The target was the Clr5 domain-containing protein from Hypoxylaceae, possibly a single domain of it.

Target sequence: MEAIQPPETVPTSDTRMTSMIEYRIPSYLVNPENLIRVLRENFQDNYRVKVRNDNYSISTPRKLTKSELIMCH

Starting minibinder: NNSSSSSLRRRILRKLEDLEAVLDWLTREAEEIREEIREAEARGASRREIERLKSDFKTYLALYRPYKRNFRRVERELAAQ

The two are predicted to dock like this:
């Protein structure tokens, strides 16, 4: 069976139109418990967090505001 | 039953929810890294790449353990209510 990728191509509704931005925050500036809570409150399940050395790499539909970042502390 | 006791129980339940969300996040990321390690090994990736992935996995494990202990402690606190 050939690997049929009938859908692999993304026609018009490019999922990147729900574009995510990626940014890093030093880990000492946030509490992971608060960070995940703030992300869930604002984006439900539409976010990703990775640990990169001494940083969190955060992917969200928009950057967290300063107020939201303070809530993560 | 409606005042201080109910407020305490709600705080404890919220704390468990927050801890569970962190644990779920750490579990998903760690499992993804384990899969990346398996794939890298299968394609013969460099030792440096595999060591980096294994280091990332250890980071998630180190974060997971204290949150899991805290979750269990708070669970016991709820049960004592």
């Amino acid at each position: 069976m050939e690997a049929i990728q009938p859908p692999e191509t993304v026609p018009t509704s490019d999922t990147r139109m729900t574009s995510m931005i990626e940014y890093r925050i030093p880990s000492y500036l946030v509490n992971p418990e608060n960070l995940i809570r703030v992300l869930r409150e604002n984006f439900q399940d539409n976010y990703r967090v990775k640990v990169r050395n001494d940083n969190y790499s955060i992917s969200t539909p928009r950057k967290l505001t300063k107020s939201e970042l303070i809530m993560c502390h | 039953n409606n005042s201080s006791s109910s407020s305490l129980r709600r705080r404890i339940l919220r704390k468990l929810e927050d801890l569970e969300a962190v644990l779920d996040w750490l579990t998903r990321e760690a499992e993804e890294i384990r899969e990346e390690i398996r794939e890298a090994e299968a394609r013969g990736a460099s030792r440096r790449e595999i060591e980096r992935l294994k280091s990332d996995f250890k980071t998630y494990l180190a974060l997971y353990r204290p949150y899991k202990r805290n979750f269990r402690r708070v669970e016991r606190e709820l049960a004592a209510q």

All structures and binding outcomes described here were predicted by computer, and none was measured.

The first mutant, E51R/R52S, changed two residues on the binder's second helix, neither in steady contact with the target. Predicted binding was stronger, and this became the current lead. The new residues made no steady contacts either, and binder W25 lost its packing against target V51, so the contacts did not explain the gain.

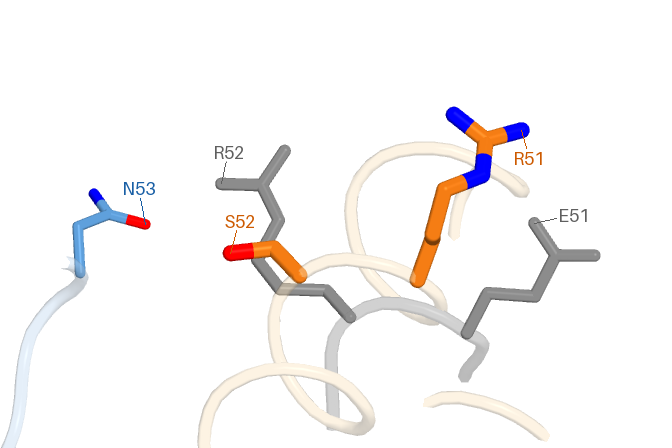
Binder substitutions E51R and R52S near target N53, with old side chains in gray, new ones in orange and target residues in blue. Only one of the repeated predictions is pictured each time, with dashes for its possible hydrogen bonds; the description keeps to bonds found in a majority of the models.

A21P/L63F altered the lead at A21, which rested against target R40 from the first helix, and at L63, which grazed target P32, V51 and Y56 from the second. This mutant was predicted to bind far worse, and no reliable complex emerged. Proline may have distorted the helix, or phenylalanine may have crowded the interface.

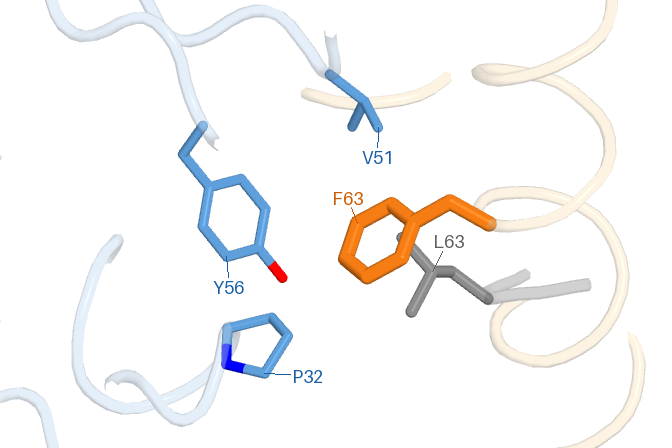
Binder L63F beside target P32, V51 and Y56.

K15R/A21R replaced a first-helix lysine that formed a salt bridge with target E33, along with the alanine against target R40. Predicted binding was much weaker. Binder R15 held no steady contact, R21 pressed against the like-charged target R40, and binder D18 lost its hold on target R37. Repulsion plausibly outweighed the contacts gained elsewhere, including a salt bridge from binder E36 to target R52.

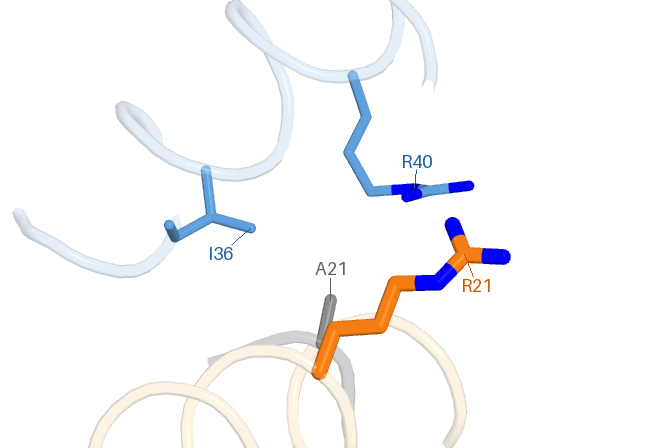
Binder A21R with target I36 and R40.

In D18N/A21L, the same alanine changed together with first-helix D18, which lay against target E33 and paired with target R37. Predicted binding was reduced. N18 still touched target E33 but lost R37, while L21 only brushed target I36 and R40. A neutral amide cannot form a salt bridge, which may account for the loss, though the larger leucine could also have contributed.

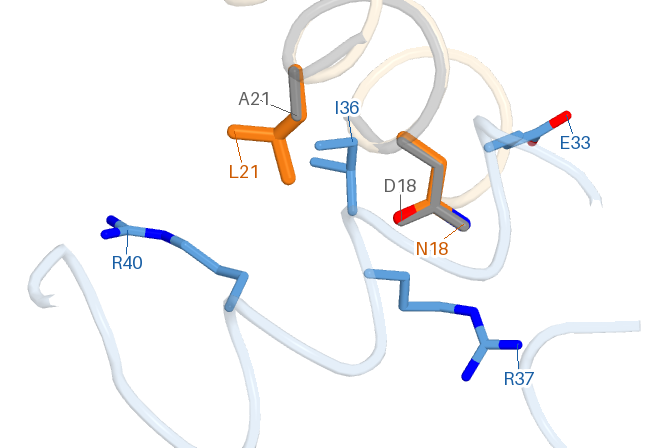
Binder D18N/A21L facing target E33, I36, R37 and R40.

On the second helix, D56Y/Y60Q replaced an aspartate that skimmed target V51, R52 and N53, and a tyrosine that packed against target V51 and hydrogen-bonded to its backbone. The mutant was expected to be a much weaker binder. It could not be placed with confidence, perhaps because glutamine lacked the ring's packing surface or because tyrosine fitted poorly at position 56.

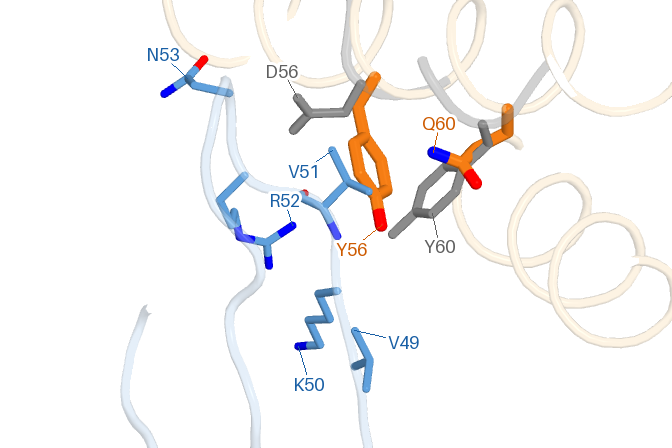
Binder D56Y/Y60Q overlaid on the lead's pose, with target V51, R52 and N53.

E17Q/A21E involved two first-helix residues near target R40, which E17 touched lightly and A21 more closely. The pair was predicted to be very harmful, leaving no trustworthy binding arrangement. Although glutamate could in principle pair with arginine, position 21 may have had too little room for it, and the charge removed at position 17 may also have mattered.

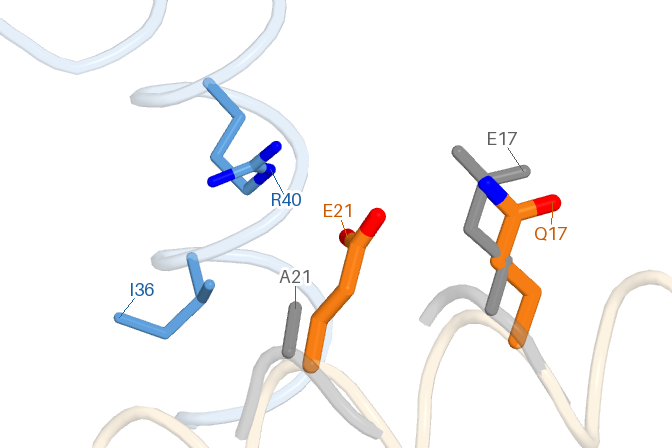
Binder E17Q/A21E near target I36 and R40.

E29S/E32K exchanged two first-helix glutamates facing target R48: E29 packed against it in a salt bridge, and E32 just reached it. Predicted binding was greatly reduced, with no dependable model of the complex. Removing an ion pair and adding a positive charge probably made this patch a poor partner for arginine.

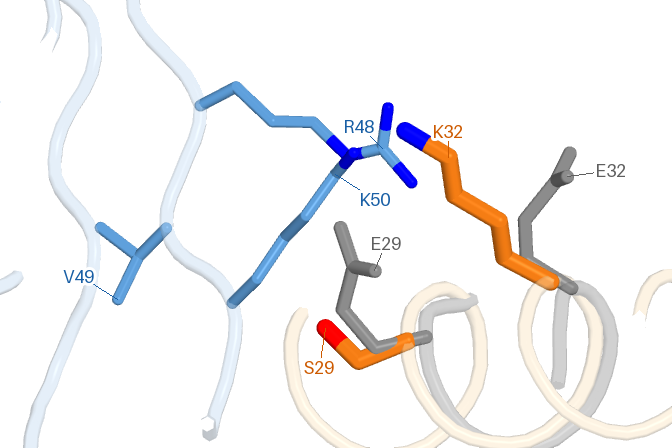
Binder E29S/E32K superimposed on the lead's pose, beside target R48, V49 and K50.

D56A/Y60E returned to the aspartate bordering target V51 through N53 and the tyrosine bonded to the backbone of target V51. This mutant was predicted to bind much worse, and its position on the target was uncertain. Both mutants lacking Y60 had now fared badly, consistent with a need for its ring, but both had also lost D56.

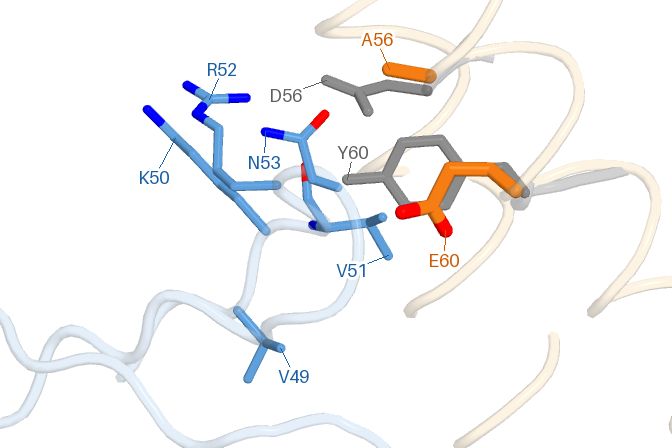
Binder D56A/Y60E laid onto the lead's pose, along target V49 through N53.

S52E/D56K left that tyrosine in place, changing binder S52, which had no steady partner, and D56, with its light contact on target V51 through N53. Predicted binding was far weaker, and no convincing complex formed. Lysine may have been repelled by target R52, although an effect of the new glutamate could not be excluded.

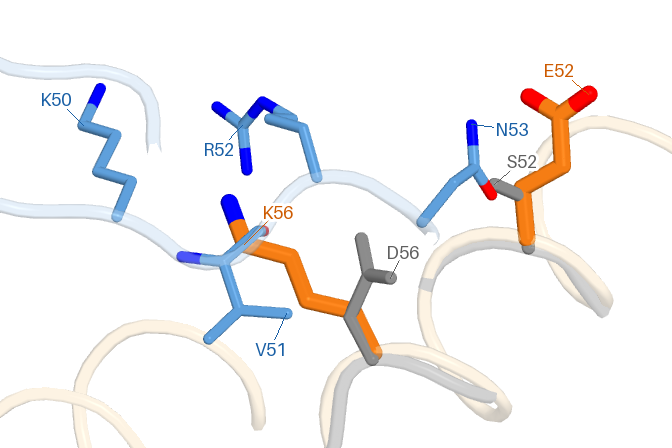
Binder S52E/D56K overlaid on the lead's pose, with target K50, V51, R52 and N53.

A30S/R43A changed two first-helix residues that had no lasting contact with the target. Predicted binding was improved, and the mutant became the current lead, retaining E51R/R52S. Neither new residue engaged the target, but binder E36 gained a salt bridge with target R52, and binder D56 settled against target V51 and R52. The benefit was presumably indirect, through a small shift of the helices or less positive charge facing a basic surface.

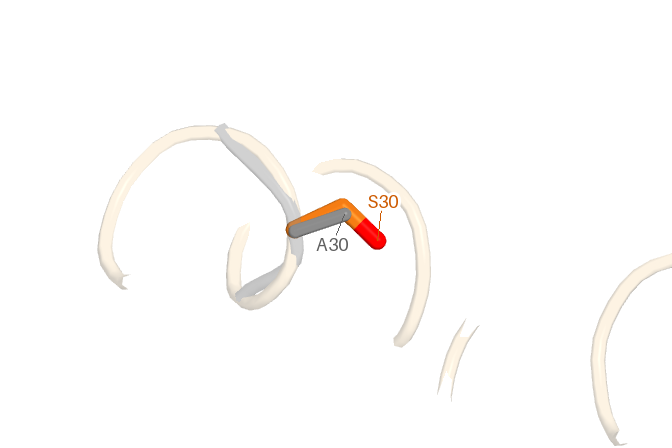
Binder A30S, with no target residue close enough to draw.

Made on this new lead, A21M/V22A enlarged the residue against target R40 and shortened the neighboring valine, which packed against target E33 and I36. The result was expected to be a far weaker binder and had no reliable placement. Lost valine packing and crowding by methionine were both plausible causes. Every replacement of A21 had accompanied a decline, though always alongside another substitution.

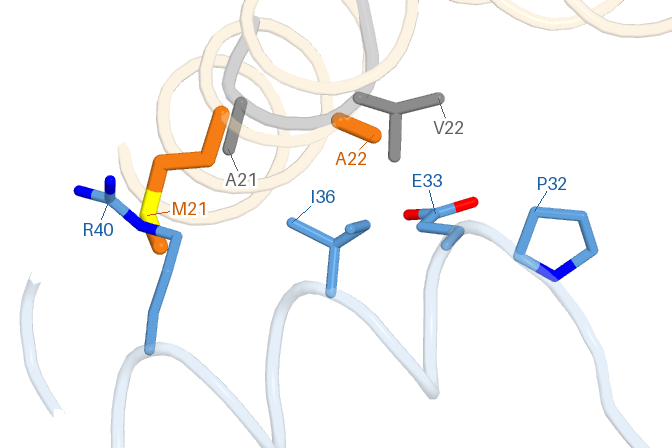
Binder A21M/V22A laid onto the lead's pose, near target P32, E33, I36 and R40.

E29T/E32M put uncharged residues in place of the glutamate bridging to target R48 and the one grazing it. The substitutions were predicted to be strongly harmful, and the binding geometry was unresolved. No positive charge had been added this time, which suggested that losing the acidic pair was costly in itself.

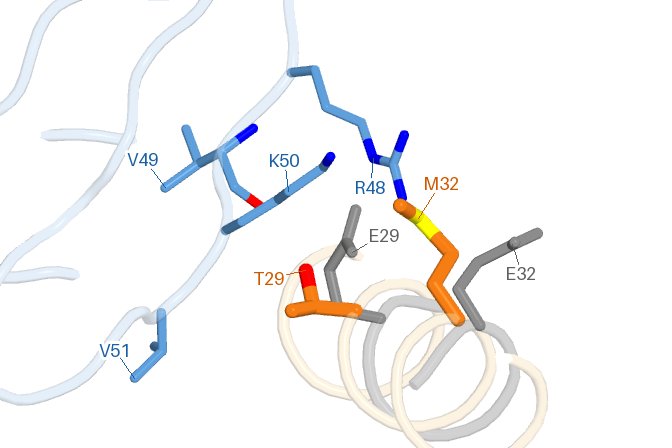
Binder E29T/E32M superimposed on the lead's pose, along target R48 through V51.

D18R/E36H altered two salt-bridging residues of the first helix, D18 paired with target R37 and E36 with target R52. Predicted binding was sharply reduced, and the model gave no credible complex. Both ion pairs were probably lost, and arginine at position 18 would have faced a like charge in target R37.

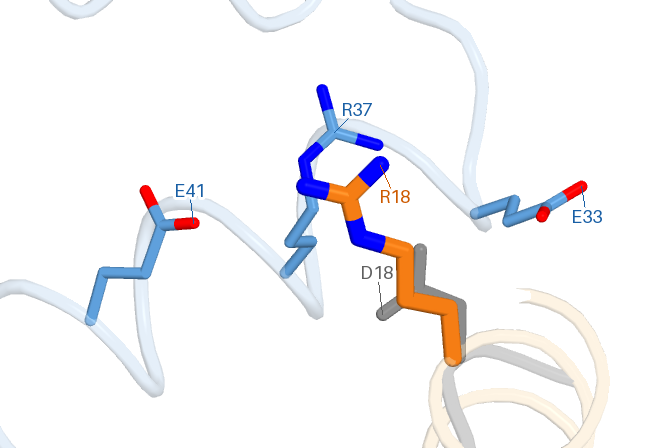
Binder D18R overlaid on the lead's pose, with target E33, R37 and E41.

L8R/K58R introduced an arginine into each helix, at positions without steady target contacts. Predicted binding was essentially unchanged, and the current lead was kept. Neither arginine found a partner on the target, suggesting that added positive charge could be tolerated away from the interface.

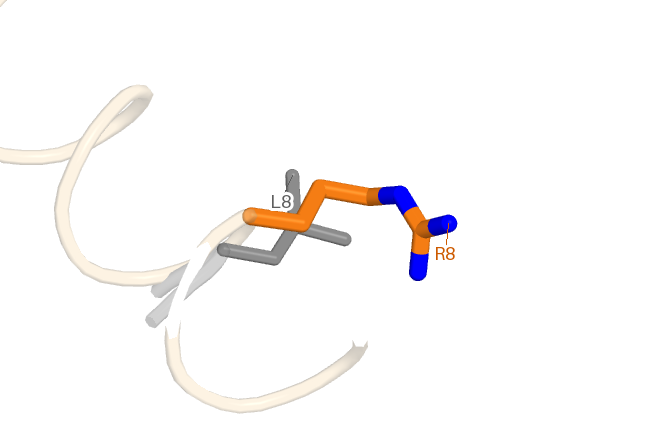
Binder L8R, with no target residue within drawing range.

L19I/E29D made two conservative substitutions in the first helix, where L19 lightly touched target E33 and E29 paired with target R48. The mutant was predicted to bind far worse. I19 kept the same light contact, but D29 lost the salt bridge and only skimmed target V49 and K50, while binder D56 no longer packed against target V51. Aspartate is one methylene shorter than glutamate, so reach probably mattered as well as charge, although isoleucine was not tested alone.

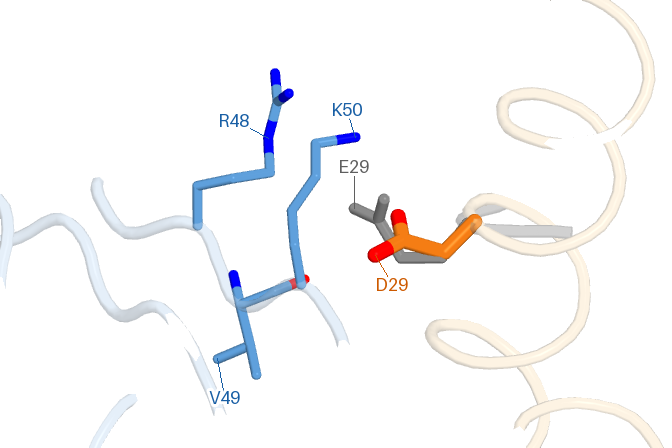
Binder E29D beside target R48, V49 and K50.

F57L/K58R changed adjacent second-helix residues, neither of which held onto the target. The pair was predicted to be harmless but brought no advantage and was not carried forward. The new side chains also stayed off the interface, and each preserved its predecessor's hydrophobic or basic character, which likely explained the tolerance.

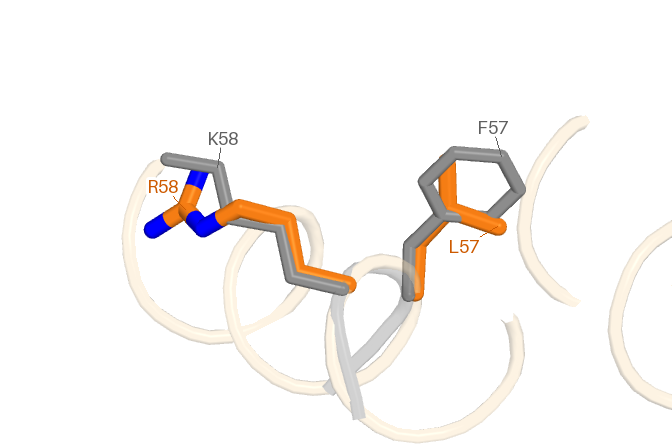
Binder F57L/K58R, with no target residue near enough to show.

E32I/L63D replaced the glutamate at the edge of target R48 and the leucine that brushed target P32 and Y56. Predicted binding was much weaker, with no well-defined complex. A carboxylate beside that largely nonpolar patch may have been costly to shield from water, and the loss of negative charge near target R48 may have added to the penalty.

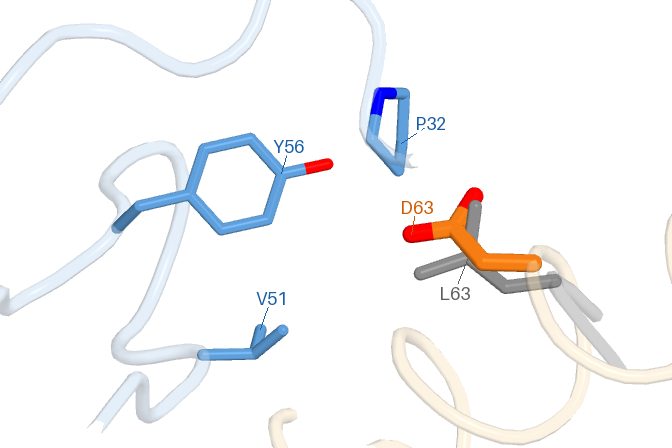
Binder L63D laid onto the lead's pose, facing target P32, V51 and Y56.

K15R/P66H changed the lysine paired with target E33 and a second-helix proline with no steady target contact. Predicted binding was about the same, so the current lead stood. R15 kept the salt bridge, although binder D56 lost its packing against target V51 and binder Y67 its hydrogen bond to the backbone of target E33. The tolerance of arginine here pointed to A21R as the likelier problem in K15R/A21R.

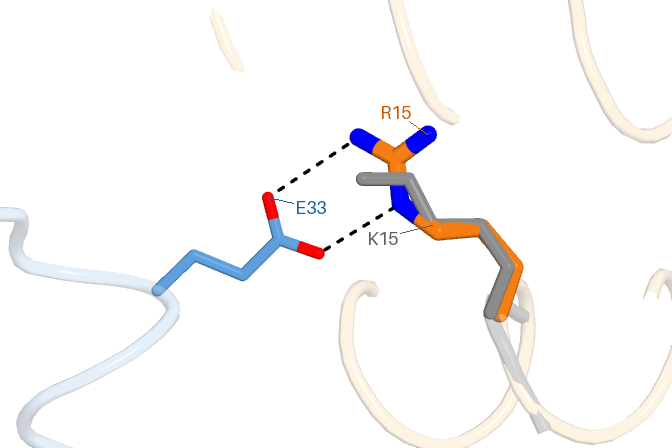
Binder K15R with target E33.

The best design overall was A30S/R43A/E51R/R52S, predicted to bind far better than the starting minibinder and with a confidently modelled interface.

Final sequence: NNSSSSSLRRRILRKLEDLEAVLDWLTRESEEIREEIREAEAAGASRREIRSLKSDFKTYLALYRPYKRNFRRVERELAAQ

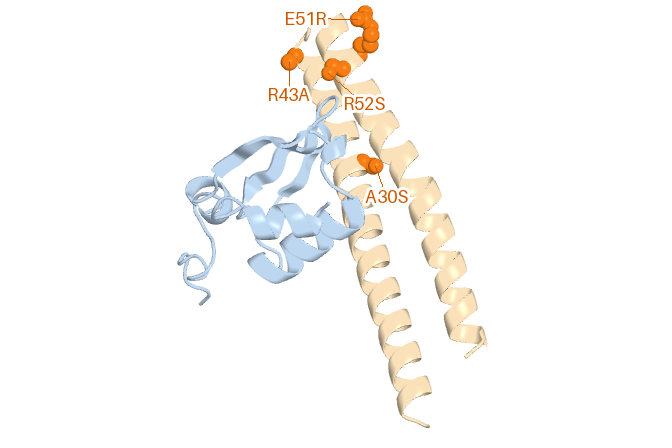
The final complex, with the target in pale blue, the binder in pale orange and side chains that differ from the start as orange spheres.

Taken together, the predictions favored a binder that met the target's arginines with acidic side chains. Binder D18 paired with target R37, E29 with target R48 and E36 with target R52, and position 29 appeared to need the full length of glutamate. Target E33 took a basic partner at binder position 15, where either lysine or arginine could serve.

Among these charges lay a nonpolar and aromatic center. Binder W25 packed against target I36, V49, V51 and Y56 and hydrogen-bonded to the backbone of target V49. Binder T59 and Y60 covered target V51, with Y60 also bonding to its backbone, while binder V22 met target E33 and I36, and binder Y67 met target P32 and E33. W25, T59 and Y67 were never substituted, so their importance rested on modelled contacts alone. At the edge, binder S52 and D56 both hydrogen-bonded to target N53 in the final complex.

The predictions also favored a small alanine at binder position 21 and leucine at 63. They disfavored removing or shortening the salt-bridging acids, replacing D56 and Y60, and placing positive charge directly opposite the target's arginines, although the paired substitutions left individual contributions uncertain. Both predicted gains came from changing residues that had no steady target contact while leaving the central interface residues in place.